The target is a bacterial DUF4298 domain-containing protein.

Target sequence: MKATLTIEEFPIIRDALKREMALLEAKLQLIKEEVNGFEKRFNMSSSKFIQDFEQGILGDDQAFFEWWGLVRGAIKLEEKMSKIKAVLSS

Starting nanobody, numbered sequentially along the chain: QVQLVESGGGLVQPGGRLRLSCAASGFDFSSASMQWYRQSPGTERELVAAISHAGFLTDYGDSVKGRFTISRDNAKTTVYLEMNSLKPEDTATYYCSAKDGDRTYWGRGTQVTVSS

Predicted starting complex, target first:
Amino acid sequence: MKATLTIEEFPIIRDALKREMALLEAKLQLIKEEVNGFEKRFNMSSSKFIQDFEQGILGDDQAFFEWWGLVRGAIKLEEKMSKIKAVLSS
Amino acid sequence: QVQLVESGGGLVQPGGRLRLSCAASGFDFSSASMQWYRQSPGTERELVAAISHAGFLTDYGDSVKGRFTISRDNAKTTVYLEMNSLKPEDTATYYCSAKDGDRTYWGRGTQVTVSS
């Protein structure tokens, strides 16, 4: 049988996903605080920064590599959270 | 109770700039994804830009990519649309939208007219 099981039928899995969401949100908040520091320092939004940096428009300041890593990490976290949220809503 | 109030629209010449704002209240803004849509008479409403709840994922319509920038300020419960290099084809009513779980909220819109 290959029935599509809903998350409601697996409370252990549902609880694990809820805990994972909480951990990811906490991690995302810490990244946001560091990213906000870079945004204030360089007077630039992270969305603008990631576009310009990845196009090679900005220079090679070491702070930009640190900022880039944080933004890419946050993107991955939000992608994962979006998938988990969809499963928990099913 | 839920309110999305757009502002910053107006008449501008081709090549010009505008900044739209959408002030939000009555829901958990920091949990919601936010969007800008636009619609011209006789057309379907189309997605212009979207931004995730924490602001790290953005998406743009092909016709505005590189010219428009969406951003949000969760402390002010406001989403923005910075529009550069405006074209007559950008003329439309611009609507702010919020998606919070299964619920979608809409503003009343602000008119942007790009005319020589």

All structures and binding changes here are computed predictions, not measurements.

## Design 1

Problem: In the nanobody's CDR1, Ser31 grazes the target's Lys85. In CDR2, Ser52 and His53 hydrogen-bond to the target's Glu78, His53 also bonds to Glu25, and Ala54 lies against Leu28 and Glu78. What follows from Ser31 to Tyr, Ser52 to Thr, His53 to Gln and Ala54 to Phe?

Solution: This design far outperforms the start in silico and becomes the best design so far. The binder shifts, with Tyr31 against the target's Ser82, Lys83 and Ala86, and Phe54 against Met21, Glu78, Met81 and Ser82. Thr52 keeps its hydrogen bond, while Gln53 makes little contact. The rings probably bury more surface, though no mutation is tested alone.

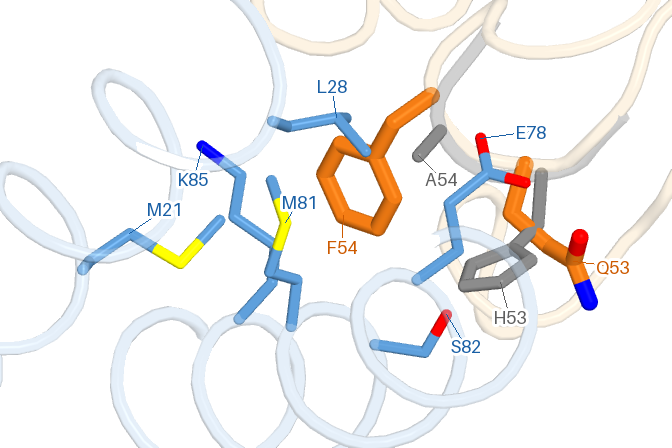
Ala54 to Phe and His53 to Gln near Met21, Glu78 and Met81, with old side chains gray, new ones orange and target residues blue. Only one of the repeated predictions is pictured each time, with dashes for its possible hydrogen bonds; the text goes by what most predictions agree on, which may be fewer bonds.

## Design 2

Problem: Thr52 bonds to the target's Glu78, while Asp102 in CDR3 has no lasting contact. What do Thr52 to Ser and Asp102 to Ser do?

Solution: The pair outperforms design 1 in silico and is carried forward. Ser52 keeps the bond and nestles against Glu78, and Ser102 brushes the target's Ser89. The binder shifts again, letting Tyr31 and Gln53 hydrogen-bond to the target's Lys85, which may explain the gain.

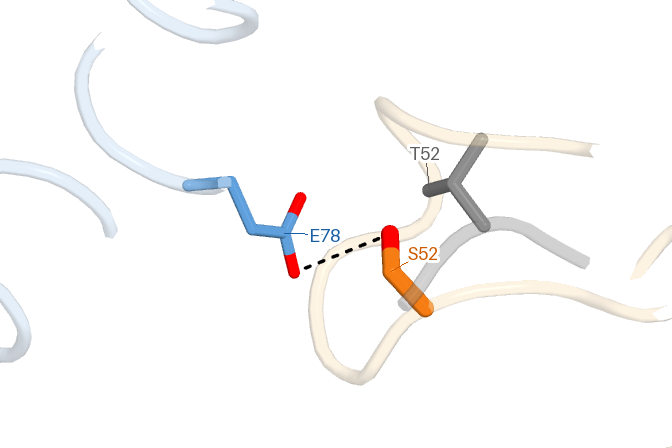
Thr52 to Ser beside the target's Glu78.

## Design 3

Problem: Tyr31 rests on the target's Lys85, and Phe54 now covers Glu25, Leu28, Gln29, Glu78 and Met81. Gly55 and Ser102 make only glancing contacts. How do Tyr31 to Arg, Phe54 to Thr, Gly55 to Asp and Ser102 to Thr fare?

Solution: They underperform design 2 badly in silico, with no reliable placement on the target. Two rings are gone, and the new charges could meet like charges at the target's Lys85 and Glu78.

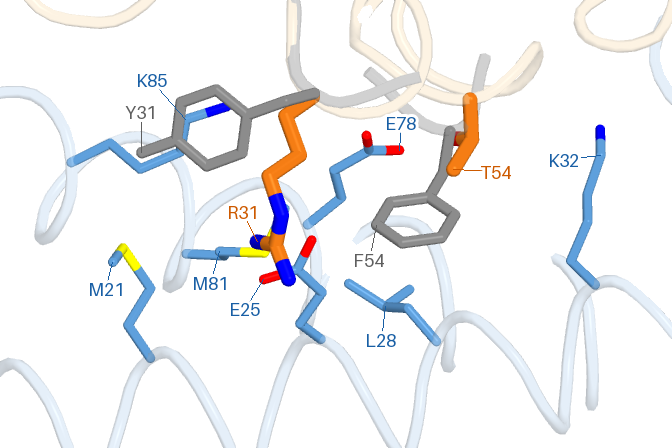
Phe54 to Thr and Tyr31 to Arg near the target's Leu28, Met81 and Lys85.

## Design 4

Problem: Beside Phe54 in CDR2, Phe56 covers the target's Leu28, Lys32, Val35, Ala74, Ile75 and Glu78. What happens with Phe54 to Leu and Phe56 to Leu?

Solution: In silico, this design greatly underperforms the best design so far, and its position is uncertain. Leucine is hydrophobic too, but may be too small to cover these helical surfaces.

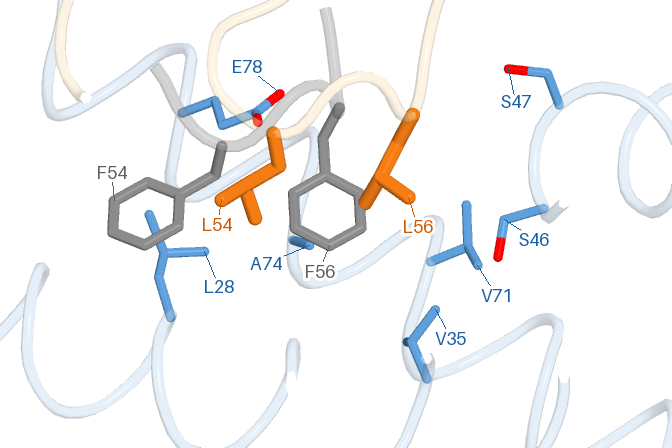
Phe56 to Leu and Phe54 to Leu near the target's Leu28, Val35 and Ala74.

## Design 5

Problem: Phe54 touches the target's Leu28 and Met81, and Ser102 skims Ser89. What about Phe54 to Ser and Ser102 to Lys?

Solution: The design underperforms heavily in silico, and no dependable complex emerges. Serine presumably leaves the hydrophobic patch uncovered, although the lysine may also contribute.

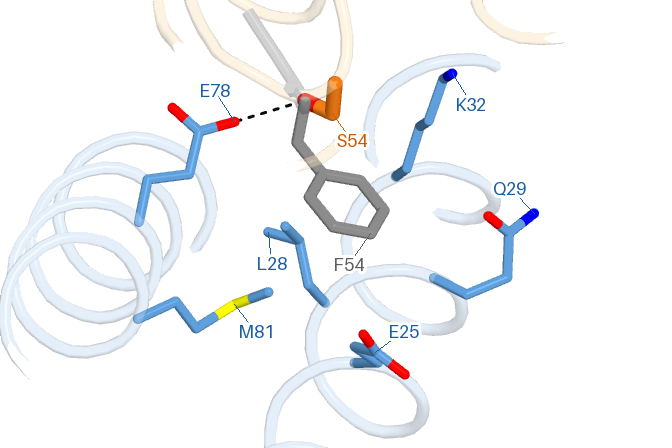
Phe54 to Ser near the target's Leu28 and Met81.

## Design 6

Problem: Tyr31 meets the target's Lys85, both phenylalanines meet Leu28, and Leu57 in CDR2 meets Ile75, Glu78 and Glu79. How do Tyr31 to Phe, Phe54 to Tyr, Phe56 to Ile and Leu57 to Phe compare?

Solution: They underperform by a wide margin in silico, leaving the binding geometry unresolved. The side chains stay largely hydrophobic, so shape may matter as well.

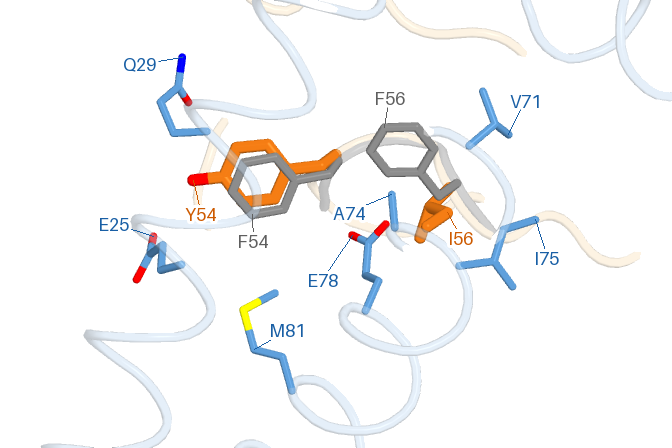
Phe56 to Ile and Phe54 to Tyr near the target's Ala74, Ile75 and Met81.

## Design 7

Problem: Tyr31 contacts the target's Lys85, Ser52 bonds to Glu78, Phe56 spans Leu28 to Ile75, and Gly101 in CDR3 grazes Ser89. What comes of Tyr31 to Val, Ser52 to Ala, Phe56 to Met and Gly101 to Met?

Solution: The result strongly underperforms in silico. Val31 hardly reaches Lys85, Ala52 lacks the bonding hydroxyl, and Met56 touches the target's Val71, Ala74 and Ile75 but misses Leu28, Lys32 and Val35. New contacts from Met101 to Lys85, Leu88 and Ser89 apparently cannot compensate.

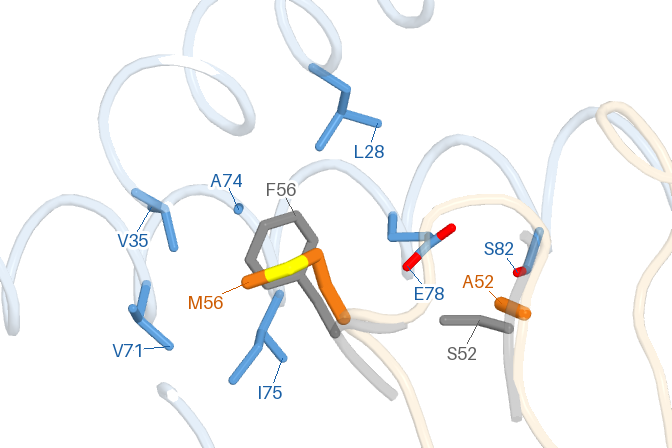
Phe56 to Met and Ser52 to Ala near the target's Val71, Ile75 and Glu78.

## Design 8

Problem: Ser52 bonds to the target's Glu78 and Gln53 to Glu25 and Lys85, while Phe54 covers Met81 and Gly101 skims Ser89. What do Ser52 to Thr, Gln53 to His, Phe54 to Leu and Gly101 to Lys bring?

Solution: This set far underperforms in silico and cannot be placed with confidence. Thr52 and His53 each appeared in earlier bound models, so suspicion leans toward Leu54 or Lys101.

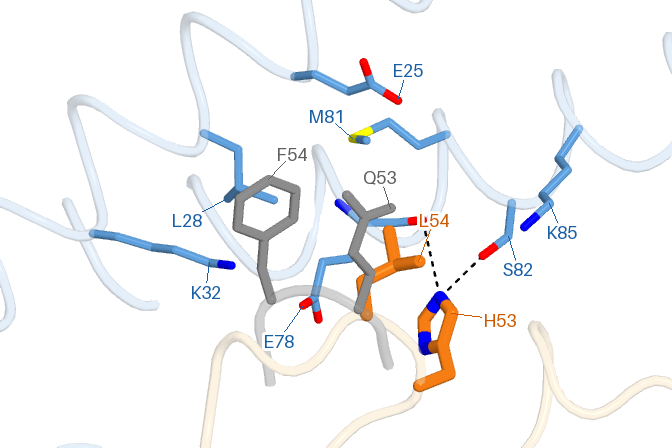
Phe54 to Leu and Gln53 to His near the target's Glu25, Met81 and Lys85.

## Design 9

Problem: With Phe54 on the target's Leu28 and Met81, and Ser102 just reaching Ser89, how do Phe54 to Leu and Ser102 to Leu perform?

Solution: They underperform severely in silico, without a trustworthy binding mode. Position 102 contributes little contact, making the lost ring the likelier cause.

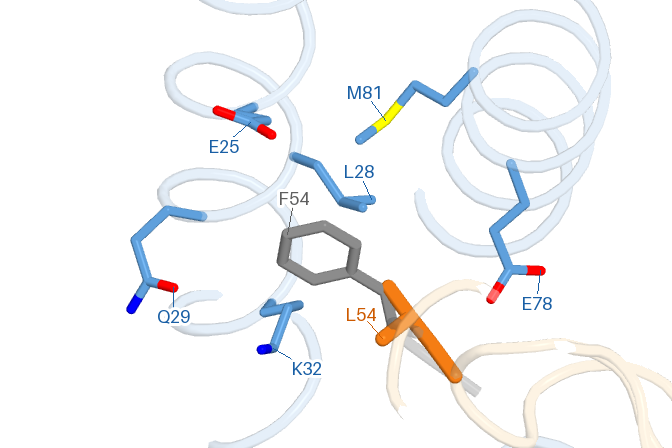
Phe54 to Leu near the target's Leu28, Gln29 and Met81.

## Design 10

Problem: Tyr31 lies on the target's Lys85, while Ser52, Phe54 and, faintly, Gly55 touch Glu78. What results from Tyr31 to His, Ser52 to Leu, Phe54 to Tyr and Gly55 to Asp?

Solution: In silico the design underperforms sharply, and its orientation is unclear. Removing a hydroxyl and adding an acid beside Glu78 could both be costly.

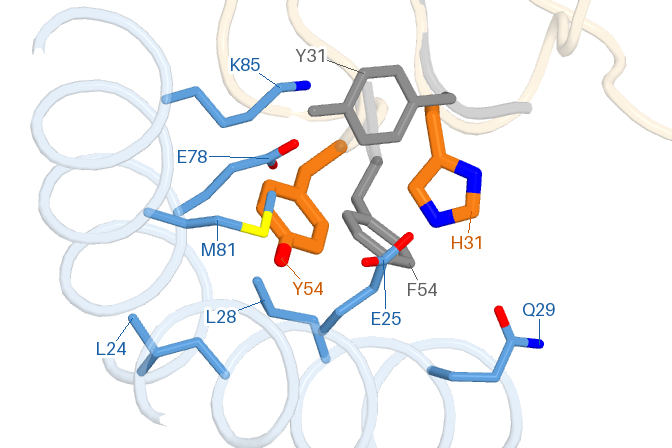
Phe54 to Tyr and Tyr31 to His near the target's Glu25, Met81 and Lys85.

## Design 11

Problem: Phe54 and Phe56 share the target's Leu28. What is the effect of Phe54 to Trp and Phe56 to Tyr?

Solution: The pair greatly underperforms in silico, giving no credible arrangement. Aromatic character alone seems insufficient, perhaps because a larger ring or an added hydroxyl fits poorly.

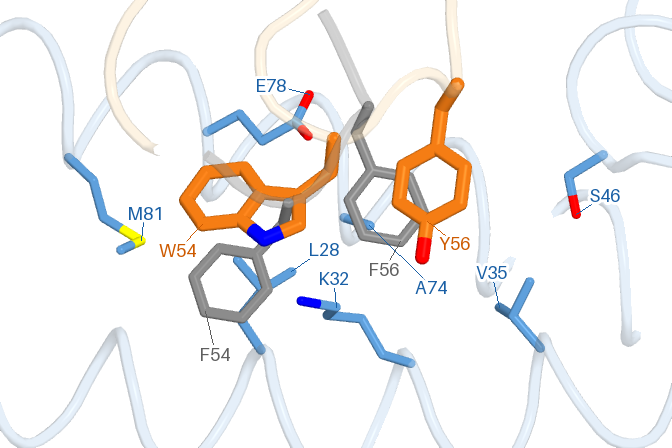
Phe56 to Tyr and Phe54 to Trp near the target's Leu28, Val35 and Met81.

## Design 12

Problem: Phe54 also reaches the target's Met81, and Phe56 reaches Val35. How do Phe54 to Tyr and Phe56 to Leu fare?

Solution: These mutations underperform badly in silico, so design 2 stays. The complex is too uncertain to show whether the added hydroxyl or the missing ring matters more.

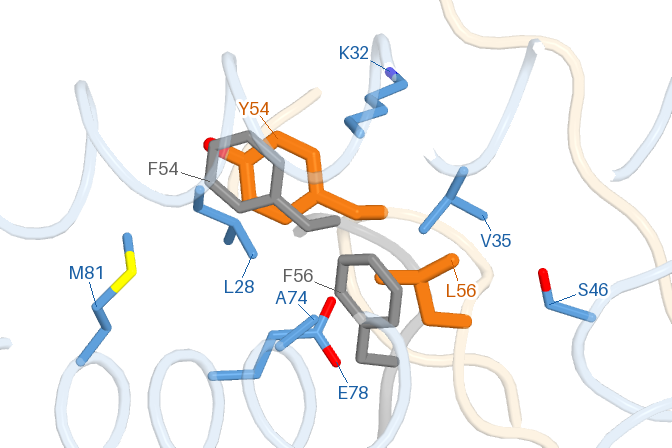
Phe54 to Tyr and Phe56 to Leu near the target's Leu28, Val35 and Met81.

## Design 13

Problem: Ser30 and Ser33 in CDR1 have no lasting contact with the target. What do Ser30 to Arg and Ser33 to Thr do?

Solution: The design outperforms design 2 in silico and becomes the best design so far. Arg30 forms a salt bridge with the target's Glu25, Thr33 brushes Ser82, and Tyr31 gains contact with Met21 and Met81. The charge pairing plausibly helps, though the two mutations are not separated.

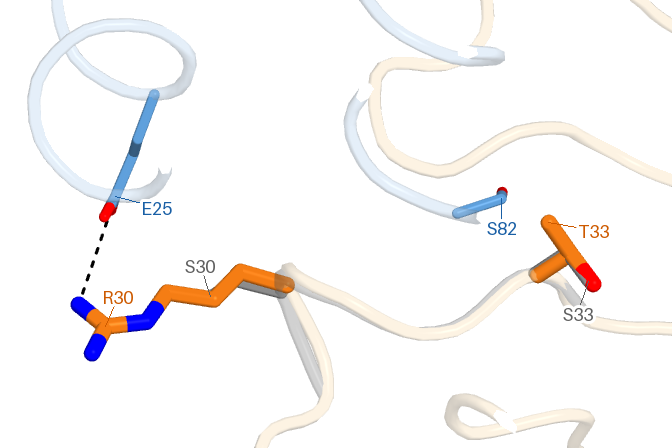
Ser30 to Arg and Ser33 to Thr near the target's Glu25 and Ser82.

## Design 14

Problem: Arg30 and Tyr31 bond to the target's Glu25, Ser52 bonds to Glu78, and Asp100 in CDR3 forms a salt bridge with Lys85. What follows from Arg30 to Lys, Tyr31 to Phe, Ser52 to Ile and Asp100 to His?

Solution: This variant far underperforms design 13 in silico and has no well-defined placement. Lysine keeps the positive charge, but losing two bonding hydroxyls and an acid probably undoes several polar links.

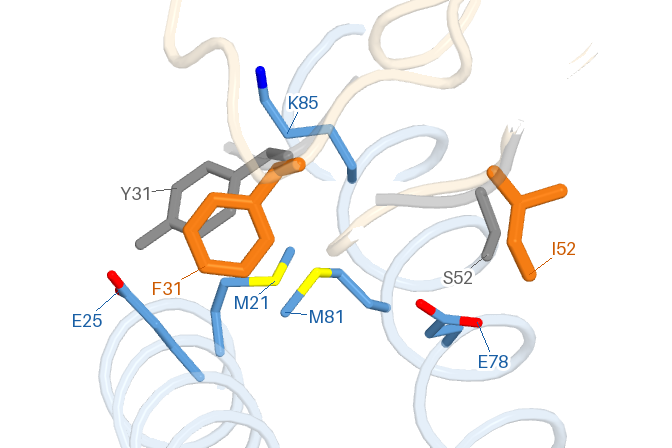
Tyr31 to Phe and Ser52 to Ile near the target's Glu25 and Glu78.

## Design 15

Problem: Arg30 pairs with the target's Glu25, and Tyr31 bonds to it while covering Met21, Met81 and Lys85. What about Arg30 to Phe and Tyr31 to Phe?

Solution: The design underperforms heavily in silico. The binder sits differently, with Phe30 on the target's Ser46, Ser47 and Val71, and Phe31 on Lys32 and Val35. Neither side chain can hydrogen-bond to Glu25, which may release the loop.

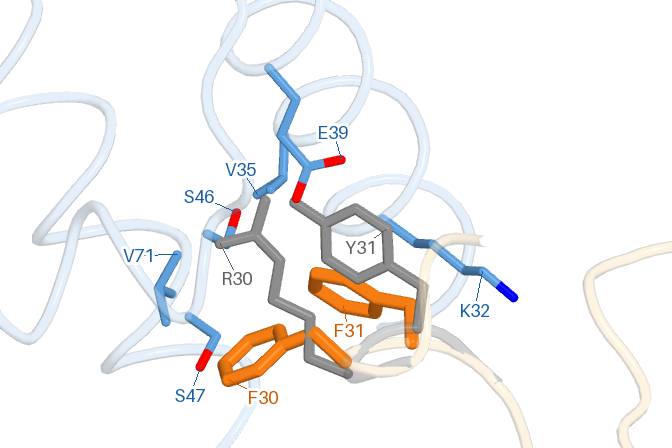
Tyr31 to Phe and Arg30 to Phe near the target's Lys32, Val35 and Val71.

## Design 16

Problem: Tyr31 spans the target's Met21, Glu25, Met81 and Lys85, and Ser52 bonds to Glu78. How do Tyr31 to Thr and Ser52 to Leu compare?

Solution: They strongly underperform in silico. Thr31 only grazes Lys85, Leu52 touches Glu78 without bonding, and the shifted binder loses Arg30's salt bridge. Threonine seems too short to do tyrosine's job.

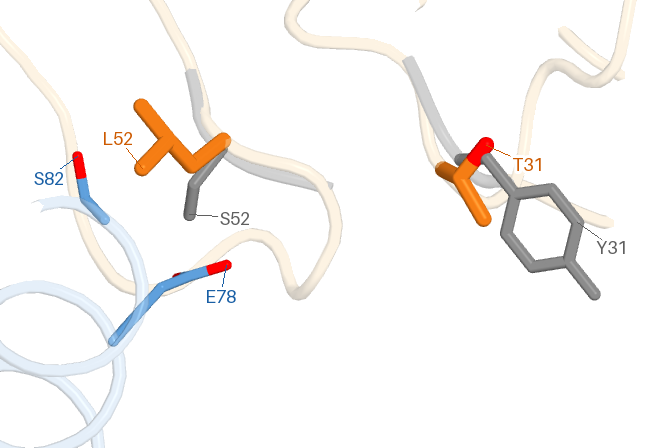
Tyr31 to Thr and Ser52 to Leu near the target's Glu78 and Ser82.

## Design 17

Problem: Phe54 covers the target's Glu25, Leu28, Gln29 and Met81, while Gly101 skims Lys85, Ala86 and Ser89. What comes of Phe54 to Leu and Gly101 to Ser?

Solution: In silico, the pair underperforms by a wide margin. Leu54 settles on the target's Leu28, Ala74 and Glu78, Ser101 brushes Ala86, and Tyr31 leaves Met21 and Glu25. The ring may help hold the whole binder in register.

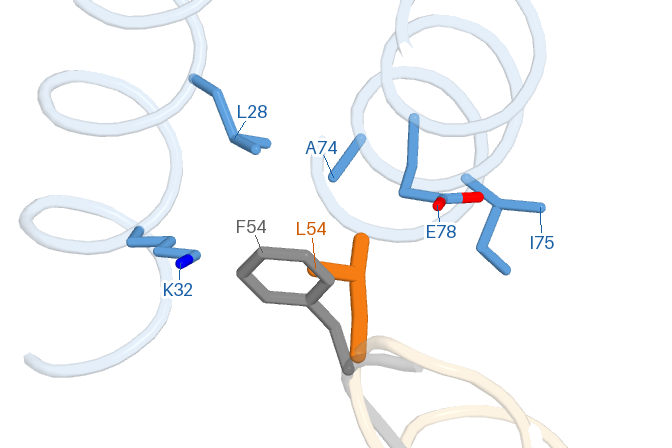
Phe54 to Leu near the target's Leu28, Ala74 and Glu78.

## Design 18

Problem: Phe54 rests on the target's Leu28 and Met81, and Leu57 on Ile75. What happens with Phe54 to Gly and Leu57 to Gly?

Solution: This design greatly underperforms in silico, with no convincing bound structure. Glycine removes both hydrophobic side chains and probably loosens CDR2.

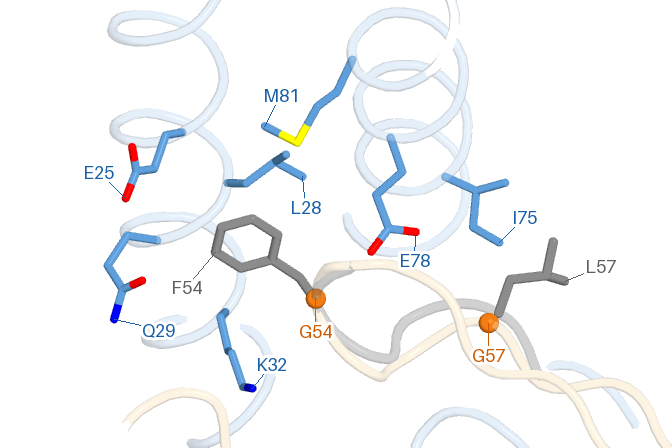
Phe54 to Gly and Leu57 to Gly near the target's Leu28, Ile75 and Met81.

## What the predictions favor

Design 13 is the best overall, far outperforming the start in silico with a confidently predicted interface.

Final sequence: QVQLVESGGGLVQPGGRLRLSCAASGFDFRYATMQWYRQSPGTERELVAAISQFGFLTDYGDSVKGRFTISRDNAKTTVYLEMNSLKPEDTATYYCSAKDGSRTYWGRGTQVTVSS

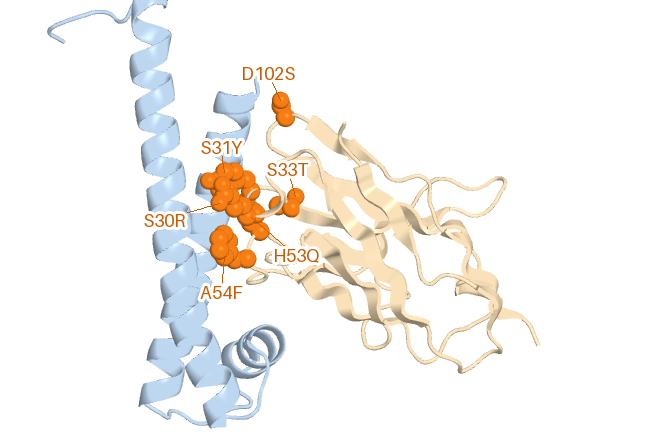
The final complex, with the target pale blue, the binder pale orange and side chains that differ from the start as orange spheres.

The predictions favor a hydrophobic CDR2 lying across the target's helices: Phe54 on Leu28 and Met81, Phe56 on Leu28, Ile31, Val35, Val71 and Ala74, and Leu57 on Ile75. The target's Glu78 takes hydrogen bonds from this loop's backbone and from a small hydroxyl side chain at binder position 52, while Gln53 bonds to the target's Ser82.

Around that core, they favor complementary polar groups. The binder's Arg30 and Tyr31 engage the target's Glu25, with the tyrosine ring also covering Met21 and Met81. Its Asp100 pairs with the target's Lys85, and its Ser102 bonds to Ser89.

The models argue against replacing Phe54, Phe56 or Tyr31, even with similar residues, and against a nonpolar side chain at position 52. Because every design combines mutations, these preferences are inferred from recurring patterns.